The target was barstar: MDERREAIEIDLSAVTTPGELHTVLASALGFPDFYGRNWAAFWDAITGLVEMPRRLRLVGWAGFAAQLPDEARHLRGCLADALTQFPEWSAAVEAVEPSTAPDDGGW

The starting antibody Fv, numbered sequentially along its heavy (H:) and light (L:) chains, was: VH: QVQLVQSGAEVKKPGASVKVSCKGSGYDIDEYYIHWVRQAPGQRLEWIGEIDFYDGETKYNQKFKGRVTLTVDISASTAYMELSSLRSEDTAVYYCARARGRRSFDIWGQGTLVTVSS VL: DVVMTQSPLSLPVTPGEPASISCRSSQSLVYKYGRTFLNWYLQKPGQSPQLLIYGVSNRYSGVPDRFSGSGSGTDFTLKISRVEAEDVGVYYCMQTLEDPATFGQGTKVEIK

Structure prediction before any mutation:
């Protein structure tokens, strides 16, 4: 019986710096305290140090990628490469947008 | 094509320093560590240390700590290894290699022979 | 430091025959979730090392399927099911769990 988490959701909508990104990723995915906060360390963690979920939902991707395009490229690339090389351990990734209702309240 | 190209052979006297360069091309250097490994004639490979292009963080084999300095120049896609206070037993071929994590060195430079003799 | 011990240190082989190389570590290389940090490299004459196997048994891209790795804990084996002339060189195991990373002595494979 596979005991992996079915899904993890990571909210990227408030991320504005690379440091914040690595903090959010490490917290959400349970990276060890020695996490190096760089993309080689991210690869090490997702392929060898933690148990990844079956699915990974990245909330607020469009805004994040527009604000931090280099970080978005690295994150997408690492996750895609991991799924290609280690399909049995890696997450299937989807980008989603936060659900928001406009505030139509009177003023 | 992914390549690591190292600087040429060096001949040094004991007590001097040497700086070997390693230029990466054909891949995203921010996603990989550069490791340094040496091989004295007829001996096993020996890990020296690692450096990350993204943040410049280093880790050293304690055997070399105090004599080795690893640096990067991101704009030149080049890593450097400087070894000081050279001794004759430092004569070796020095390799750089990339790794994306747990030291799976998938691409290696061609090696740089450093000869230390009086 | 983790000591890596290979045997044999010299392995003359006849082309077409199998070959087997042993590697033993002075401590377990198993990390959480059962992952094991042991790699194999080949250094052909006059060349830089090249990655063959990572994580005990995973063949690196482009490595022929005649190469296979196995083992657990402290005992590991690299096998070549049918040795070819291009397989000559020195084979190294390497542990990557503990700092510093350490290599075995090497096993020189040559055609007899």
């Amino acid at each position: 019986m596979d005991e992996r988490r079915e899904a993890i959701e990571i909210d990227l909508s408030a991320v504005t710096t690379p440091g914040e990104l690595h903090t959010v990723l490490a917290s959400a995915l349970g990276f060890p305290d020695f996490y190096g906060r760089n993309w080689a360390a991210f690869w090490d963690a997702i392929t060898g140090l933690v148990e990844m979920p079956r699915r990974l939902r990245l909330v607020g991707w469009a805004g994040f990628a527009a604000q931090l395009p280099d970080e978005a490229r690295h994150l997408r690339g690492c996750l895609a490469d991991a799924l290609t090389q280690f399909p049995e351990w890696s997450a299937a990734v989807e980008a989603v947008e936060p659900s928001t209702a406009p505030d139509d309240g009177g003023w | 094509q992914v390549q690591l190209v190292q600087s040429g052979a060096e001949v040094k006297k004991p007590g001097a320093s040497v700086k070997v360069s390693c230029k990466g091309s054909g891949y995203d250097i921010d996603e990989y560590y550069i490791h340094w490994v040496r091989q004295a004639p007829g001996q096993r490979l020996e890990w020296i240390g690692e450096i990350d292009f993204y943040d410049g963080e280093t880790k050293y084999n304690q055997k070399f700590k105090g004599r080795v300095t690893l640096t990067v120049d991101i704009s030149a896609s080049t890593a450097y290894m400087e070894l000081s206070s050279l001794r004759s037993e430092d004569t070796a071929v020095y390799y750089c290699a990339r790794a994306r994590g747990r030291r799976s060195f998938d691409i290696w430079g061609q090696g740089t022979l450093v000869t230390v003799s009086s | 430091d983790v000591v890596m011990t290979q045997s044999p240190l010299s392995l003359p082989v006849t082309p077409g025959e199998p070959a087997s190389i042993s590697c033993r570590s002075s401590q377990s290389l198993v990390y959480k979730y059962g992952r094991t940090f042991l790699n194999w490299y080949l250094q052909k004459p006059g060349q830089s090392p090249q990655l063959l196997i990572y994580g005990v048994s995973n063949r690196y891209s482009g490595v022929p399927d005649r190469f296979s790795g196995s083992g657990s804990g402290t005992d590991f084996t690299l096998k070549i099911s049918r040795v070819e002339a291009e397989d000559v060189g020195v084979y190294y195991c390497m542990q990557t769990l503990e700092d510093p990373a350490t290599f075995g002595q090497g096993t020189k494979v040559e055609i007899k």

Every structure and every change in binding described here came from computer prediction, and none was measured at the bench.

## Candidate 1: H:D52A

The first mutation, H:D52A in CDR-H2, gave what was expected to be a stronger binder. H:Asp52 had rested against Asn38, in a loop of barstar, and the alanine did the same, while over in CDR-H1, H:Asp30 lost its contact with the target's His74. So the carboxylate was dispensable for touching that loop. Perhaps a methyl group suited the spot because it avoided the cost of partly burying a charge. This candidate became the parent sequence.

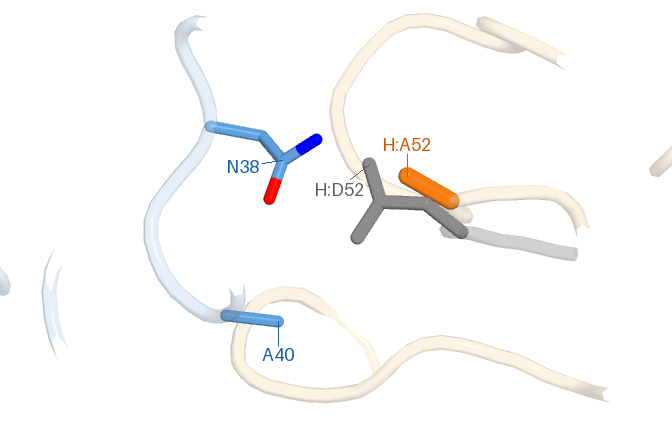
H:D52A is shown beside barstar's Asn38 and Ala40, with the old side chain in gray, the new one in orange and the target's residues in blue. Throughout, dashed lines are the polar contacts of just the one model drawn; the discussion ignores those that don't recur across predictions.

## Candidate 2: H:Y54L

Two residues along came H:Y54L, and here the expectation was a weaker binder. Consider what H:Tyr54 had been doing: it lay against barstar's Asn38, Trp39 and Glu71, and hydrogen-bonded to His22 and Glu71. Leucine, with neither ring nor hydroxyl, only grazed Asn38 and Trp39. Contacts appeared elsewhere, including one between L:Tyr54 and the target's Phe86, but apparently they could not cover the loss. The parent sequence kept its tyrosine.

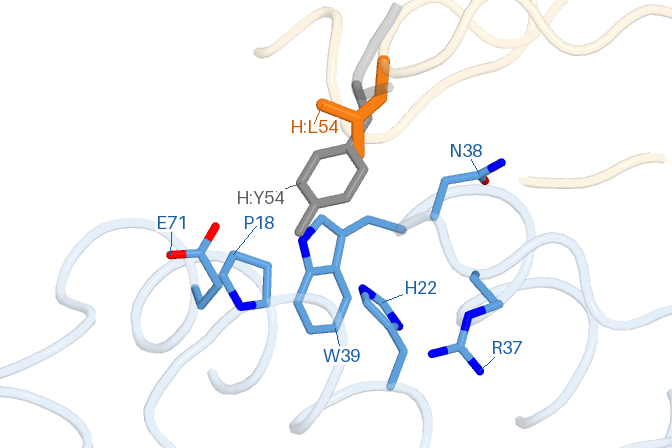
H:Y54L is shown among target residues including His22, Asn38, Trp39 and Glu71.

## Candidate 3: H:Y54T

With H:Y54T at the same position, a weaker binder was again predicted. Threonine did offer a hydroxyl, but on a much shorter side chain. It just brushed barstar's Asn38, and the hydrogen bonds to His22 and Glu71 were gone. Taken with the leucine, this suggested that neither a greasy side chain nor a hydroxyl was enough without tyrosine's reach and flat face. The mutation was dropped.

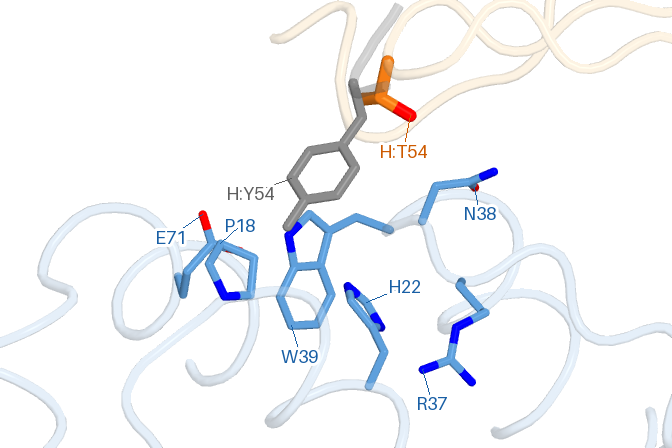
H:Y54T appears with nearby barstar residues, among them His22, Asn38, Trp39 and Glu71.

## Candidate 4: H:R100G

In CDR-H3, H:R100G removed a side chain altogether, and the result was expected to be a stronger binder. That may sound odd, because H:Arg100 had leaned on barstar's Trp43 and formed a salt bridge with Asp81, whereas glycine hardly reached Trp43 and Thr47.

But the whole antibody shifted on its target. H:Glu31 left barstar's His74 and settled against Gly77 and Cys78, H:Asp30 gained a hydrogen bond to His74, and H:Tyr54 gave up its bond to His22. One reading is that the long arginine had been propping the antibody away from a better fit against the helices. The glycine was carried forward alongside H:Ala52.

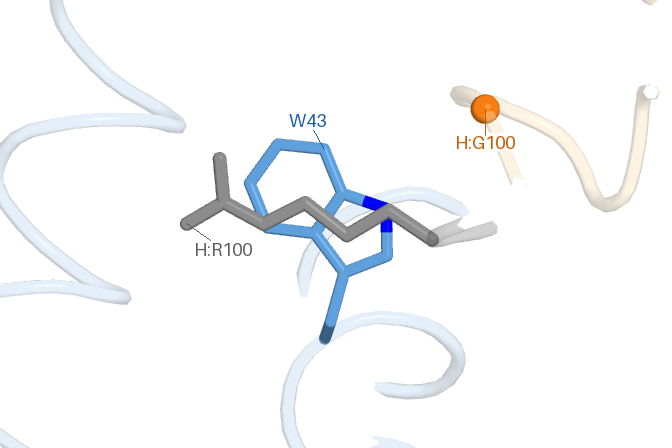
H:R100G is shown by barstar's Trp43, with the old binder laid onto the new pose.

## Candidate 5: L:F37V

On the light chain, L:F37V in CDR-L1 was predicted to make a weaker binder. The ring of L:Phe37 had covered Gly48 and Leu49 in a barstar loop, and valine kept only a faint touch on Gly48. Nearby, L:Arg35 lost its hydrogen bond to that glycine's backbone, and H:Tyr54 came away from the target's Asn38. A glycine leaves its backbone exposed, which probably made a good seat for a flat ring. A new salt bridge from H:Arg103 to barstar's Asp44 did not compensate, and the phenylalanine stayed.

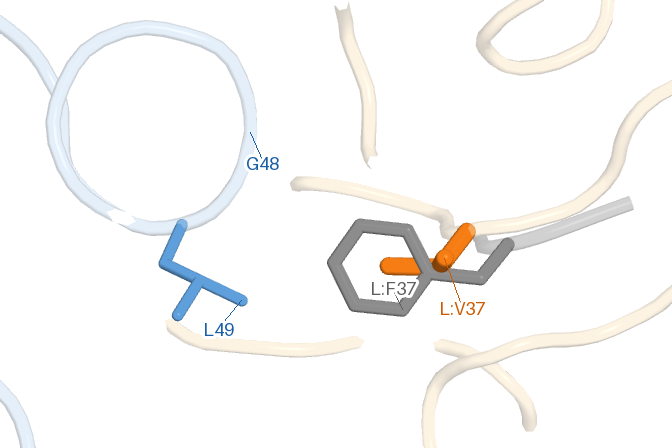
L:F37V is drawn against Gly48 and Leu49 of the target.

## Candidate 6: H:A52W

Back in CDR-H2, H:A52W produced what was expected to be a far weaker binder. By now H:Ala52 sat just within reach of barstar's Asn38 and Ala40. With tryptophan there, the antibody could not be placed on the target with confidence, so there were no new contacts to trust. Crowding was a plausible cause, given that alanine had also outperformed the larger aspartate. The parent sequence was left alone.

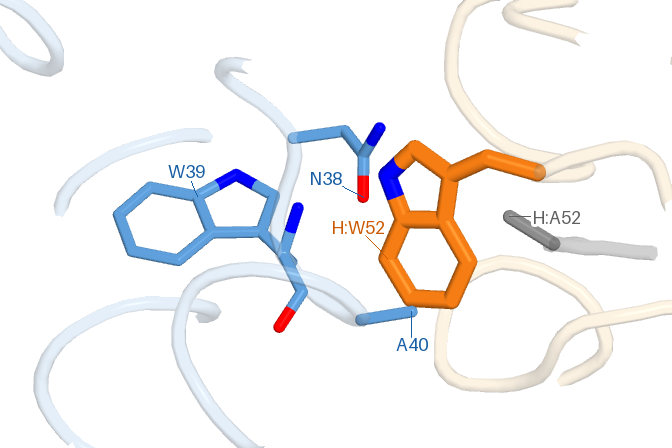
H:A52W is shown with barstar's Asn38, Trp39 and Ala40.

## Candidate 7: H:D28I

The CDR-H1 mutation H:D28I left predicted binding essentially unchanged. H:Asp28 had formed a salt bridge with barstar's Arg73 in the starting design, but in the current parent sequence it had no consistent partner. Isoleucine skimmed the target's Asp81, and H:Tyr54 lost its packing against Asn38. Trading a charge for a hydrocarbon to so little effect suggested a position on the rim of the interface. The mutation was not kept.

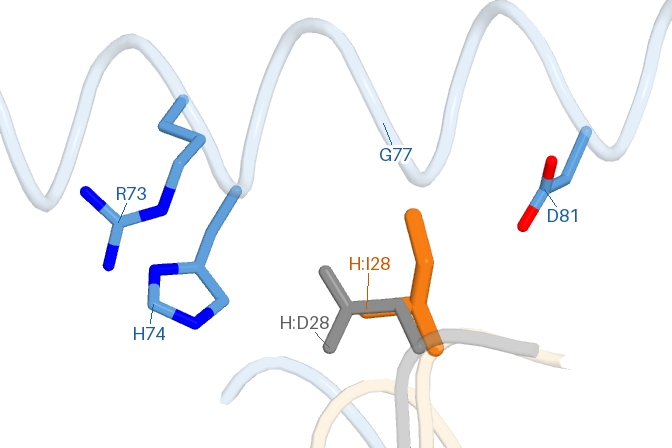
H:D28I appears near the target's Arg73, His74, Gly77 and Asp81.

## Candidate 8: H:R98W

At the base of CDR-H3, H:R98W gave a candidate expected to be a much weaker binder. H:Arg98 had made only glancing contact with barstar's Gln85, yet without it no reliable binding arrangement emerged. The target contacts did not explain so large an effect. An arginine here often helps support the CDR-H3 loop, so the tryptophan may have disturbed the antibody's own shape. The arginine remained.

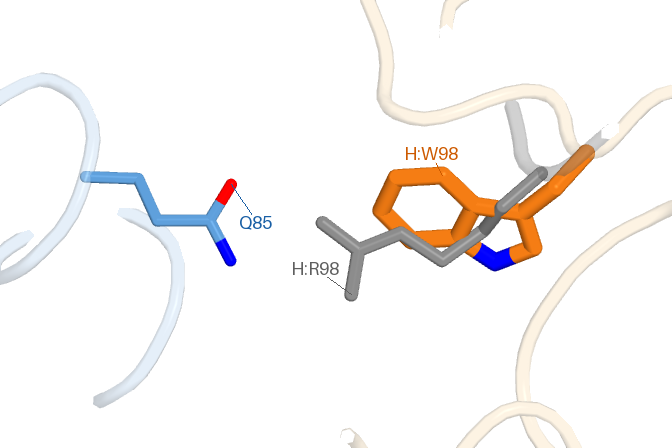
H:R98W is shown next to barstar's Gln85.

## Candidate 9: H:D30E

H:D30E lengthened a CDR-H1 side chain by one methylene, and the prediction was a stronger binder. H:Asp30 had both hydrogen-bonded to barstar's His74 and pressed against it. Glutamate kept the packing without the hydrogen bond, so the contacts offered no obvious reason for the gain. Possibly the longer, more flexible acid sat more comfortably beside the histidine. It joined H:Ala52 and H:Gly100 in the parent sequence.

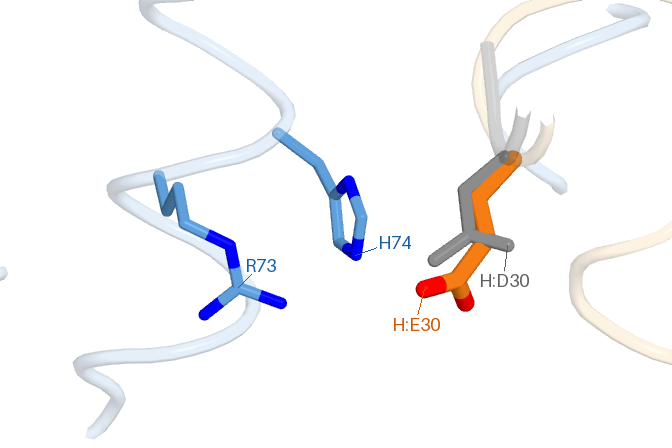
H:D30E is drawn with Arg73 and His74 of barstar.

## Candidate 10: H:G100R

H:G100R put the original arginine back into CDR-H3, and this version was expected to be a weaker binder. The arginine recovered its salt bridge with barstar's Asp81 and lay against Ala40 and Trp43, while H:Arg102 picked up contacts with Asp44.

Now look at the price in CDR-H1. H:Glu30 parted from the target's His74, H:Glu31 from Cys78, and H:Tyr32 from Trp43. That supported the idea that a close fit of this loop was worth more than the salt bridge. The parent sequence held on to glycine.

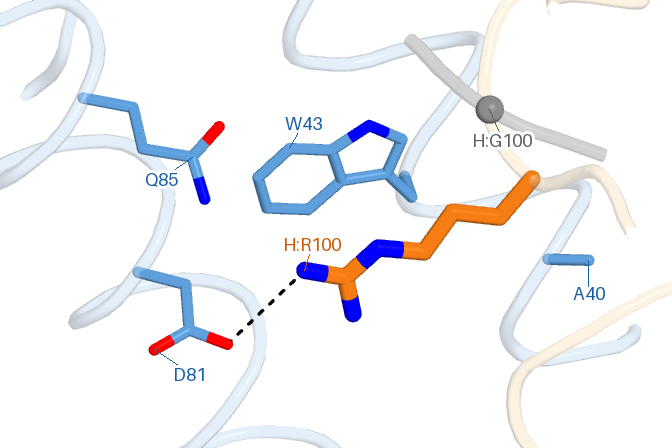
H:G100R is shown with barstar's Ala40, Trp43, Asp81 and Gln85, the old binder overlaid on the new pose.

## Candidate 11: H:G100Y

An aromatic ring at the same place, H:G100Y, made for a far weaker binder in the prediction. The tyrosine did find partners, barstar's Thr47 and Phe86, and the backbone of H:Gly101 gained a hydrogen bond to Thr47. However, H:Arg102 moved from the target's Trp89 to Leu49, L:Tyr31 lost Leu49, and L:Arg35 lost its bond to the Gly48 backbone. Both bulky residues tried here thus seemed to win contacts at the expense of other parts of the interface. Glycine stayed once more.

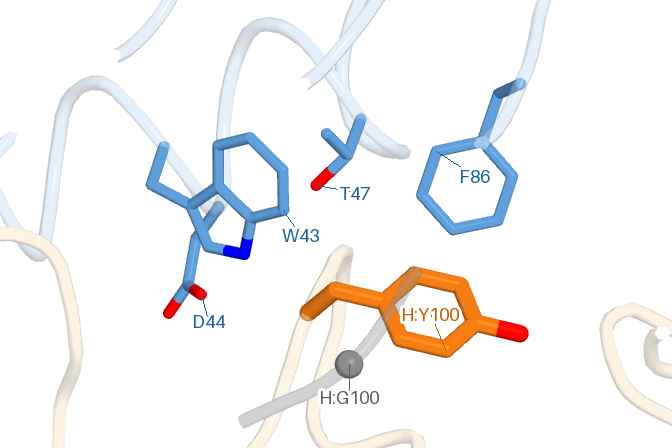
H:G100Y appears among the target's Trp43, Asp44, Thr47 and Phe86.

## Candidate 12: L:Y54V

The light-chain framework mutation L:Y54V was expected to yield a weaker binder. L:Tyr54 had rested on barstar's Phe86, and valine touched Trp89 instead, while H:Asp28 gained a hydrogen bond to His74. Presumably a small branched side chain was a poor substitute for the meeting of two aromatic rings. Notice that a framework residue belonged to the binding surface too. The tyrosine was retained.

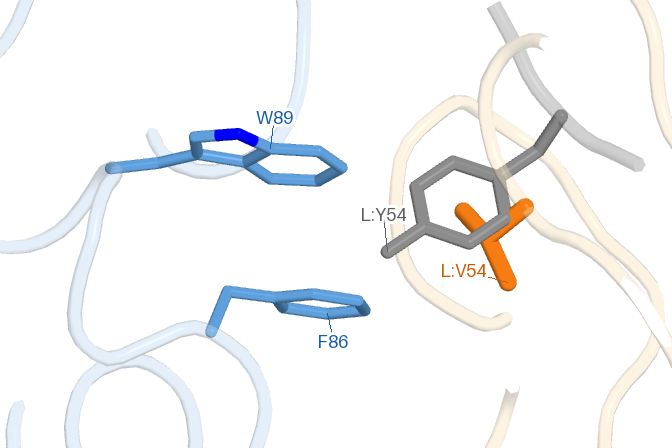
L:Y54V is shown beside barstar's Phe86 and Trp89.

## Candidate 13: H:Y32W

H:Y32W exchanged one aromatic for another in CDR-H1, and a much weaker binder was predicted. H:Tyr32 had been doing double duty, lying against barstar's Trp43 while hydrogen-bonding to Asp81 and Gln85. The tryptophan variant could not be positioned with any certainty. Its larger ring system, lacking the hydroxyl, probably could neither fit the same space nor serve the same polar partners. The parent sequence did not change.

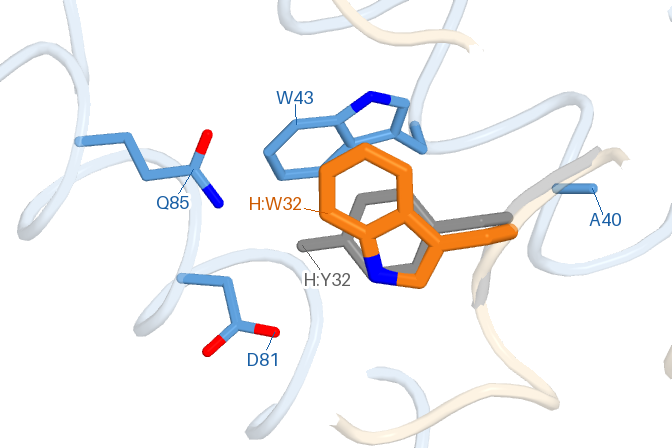
H:Y32W is shown with barstar's Ala40, Trp43, Asp81 and Gln85, the variant laid onto the earlier design's pose.

## Candidate 14: H:D28K

Reversing a CDR-H1 charge with H:D28K led to an expected weaker binder. H:Asp28 had scarcely met barstar's His74, whereas lysine lay against Gly77 and formed a salt bridge with Asp81. Those contacts did not account for the result. Since isoleucine had been tolerated earlier, the trouble more likely lay in adding the lysine than in losing the acid. The aspartate was kept.

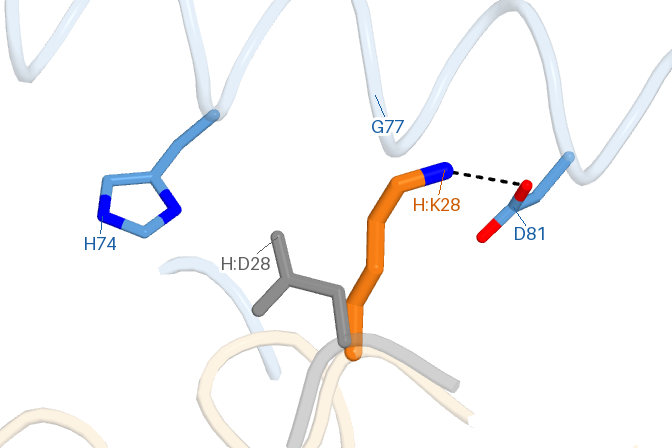
H:D28K is drawn near His74, Gly77 and Asp81 of the target.

## Candidate 15: H:R102L

With H:R102L in CDR-H3, the antibody was expected to bind about as well as the parent sequence. H:Arg102 had made a backbone-to-backbone hydrogen bond with barstar's Thr47 and had lain against Trp89, and leucine preserved both. Only the arginine side chain's bond to the Thr47 backbone disappeared. What counted here therefore seemed to be the main chain and some hydrocarbon against the tryptophan, more than the charge. The mutation was not adopted.

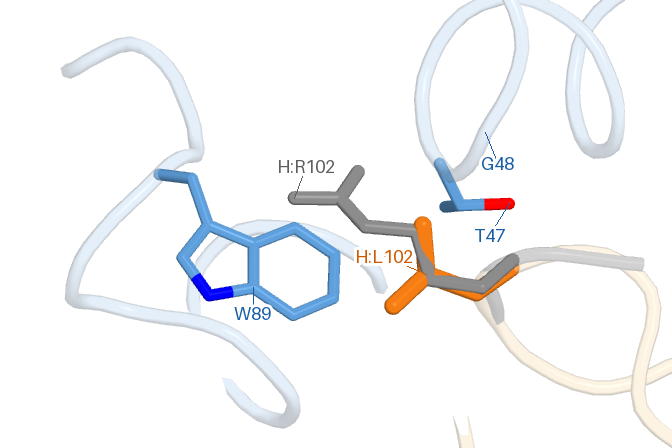
H:R102L is shown with barstar's Thr47, Gly48 and Trp89.

## What the predictions favored

The best design overall was candidate 9, which carried H:D30E, H:D52A and H:R100G and was expected to be a far stronger binder than the starting antibody, with a confidently modelled interface.

Its sequence was: VH: QVQLVQSGAEVKKPGASVKVSCKGSGYDIEEYYIHWVRQAPGQRLEWIGEIAFYDGETKYNQKFKGRVTLTVDISASTAYMELSSLRSEDTAVYYCARAGGRRSFDIWGQGTLVTVSS VL: DVVMTQSPLSLPVTPGEPASISCRSSQSLVYKYGRTFLNWYLQKPGQSPQLLIYGVSNRYSGVPDRFSGSGSGTDFTLKISRVEAEDVGVYYCMQTLEDPATFGQGTKVEIK

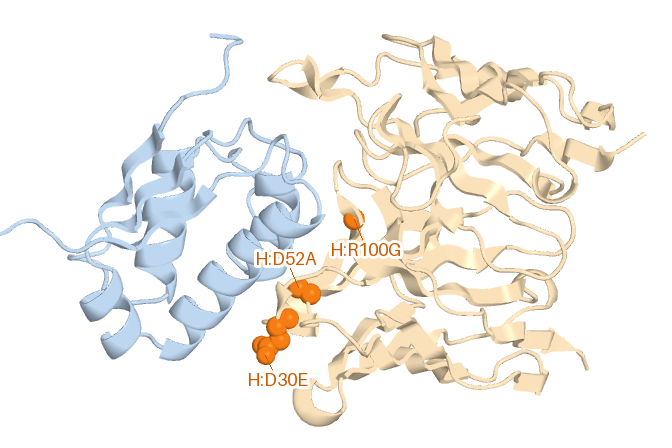
The whole final complex shows barstar in pale blue and the antibody in pale orange, with the side chains that differ from the start as orange spheres.

So what did barstar want from a binder? First, the predictions favored aromatic anchors: H:Tyr32 against the target's Trp43, Asp81 and Gln85, and H:Tyr54 against Asn38, Trp39 and Glu71, each supplying both packing and hydrogen bonding. On the light chain, they favored the rings of L:Phe37 over barstar's Gly48 and Leu49, and L:Tyr54 on its Phe86.

Second, they favored small residues near those anchors, namely H:Ala52 and H:Gly100. They also preferred H:Glu30 to aspartate beside the target's His74. At H:102, where the backbone bonded to barstar's Thr47, either arginine or leucine served against Trp89.

The things to avoid were bulk at H:52 or H:100, tryptophan in place of H:Tyr32 or H:Arg98, smaller side chains at the anchors, and lysine at H:28. Nor was a salt bridge to barstar's Asp81 worth having for its own sake: whether it came from H:28 or H:100, the design without it was expected to be the stronger binder.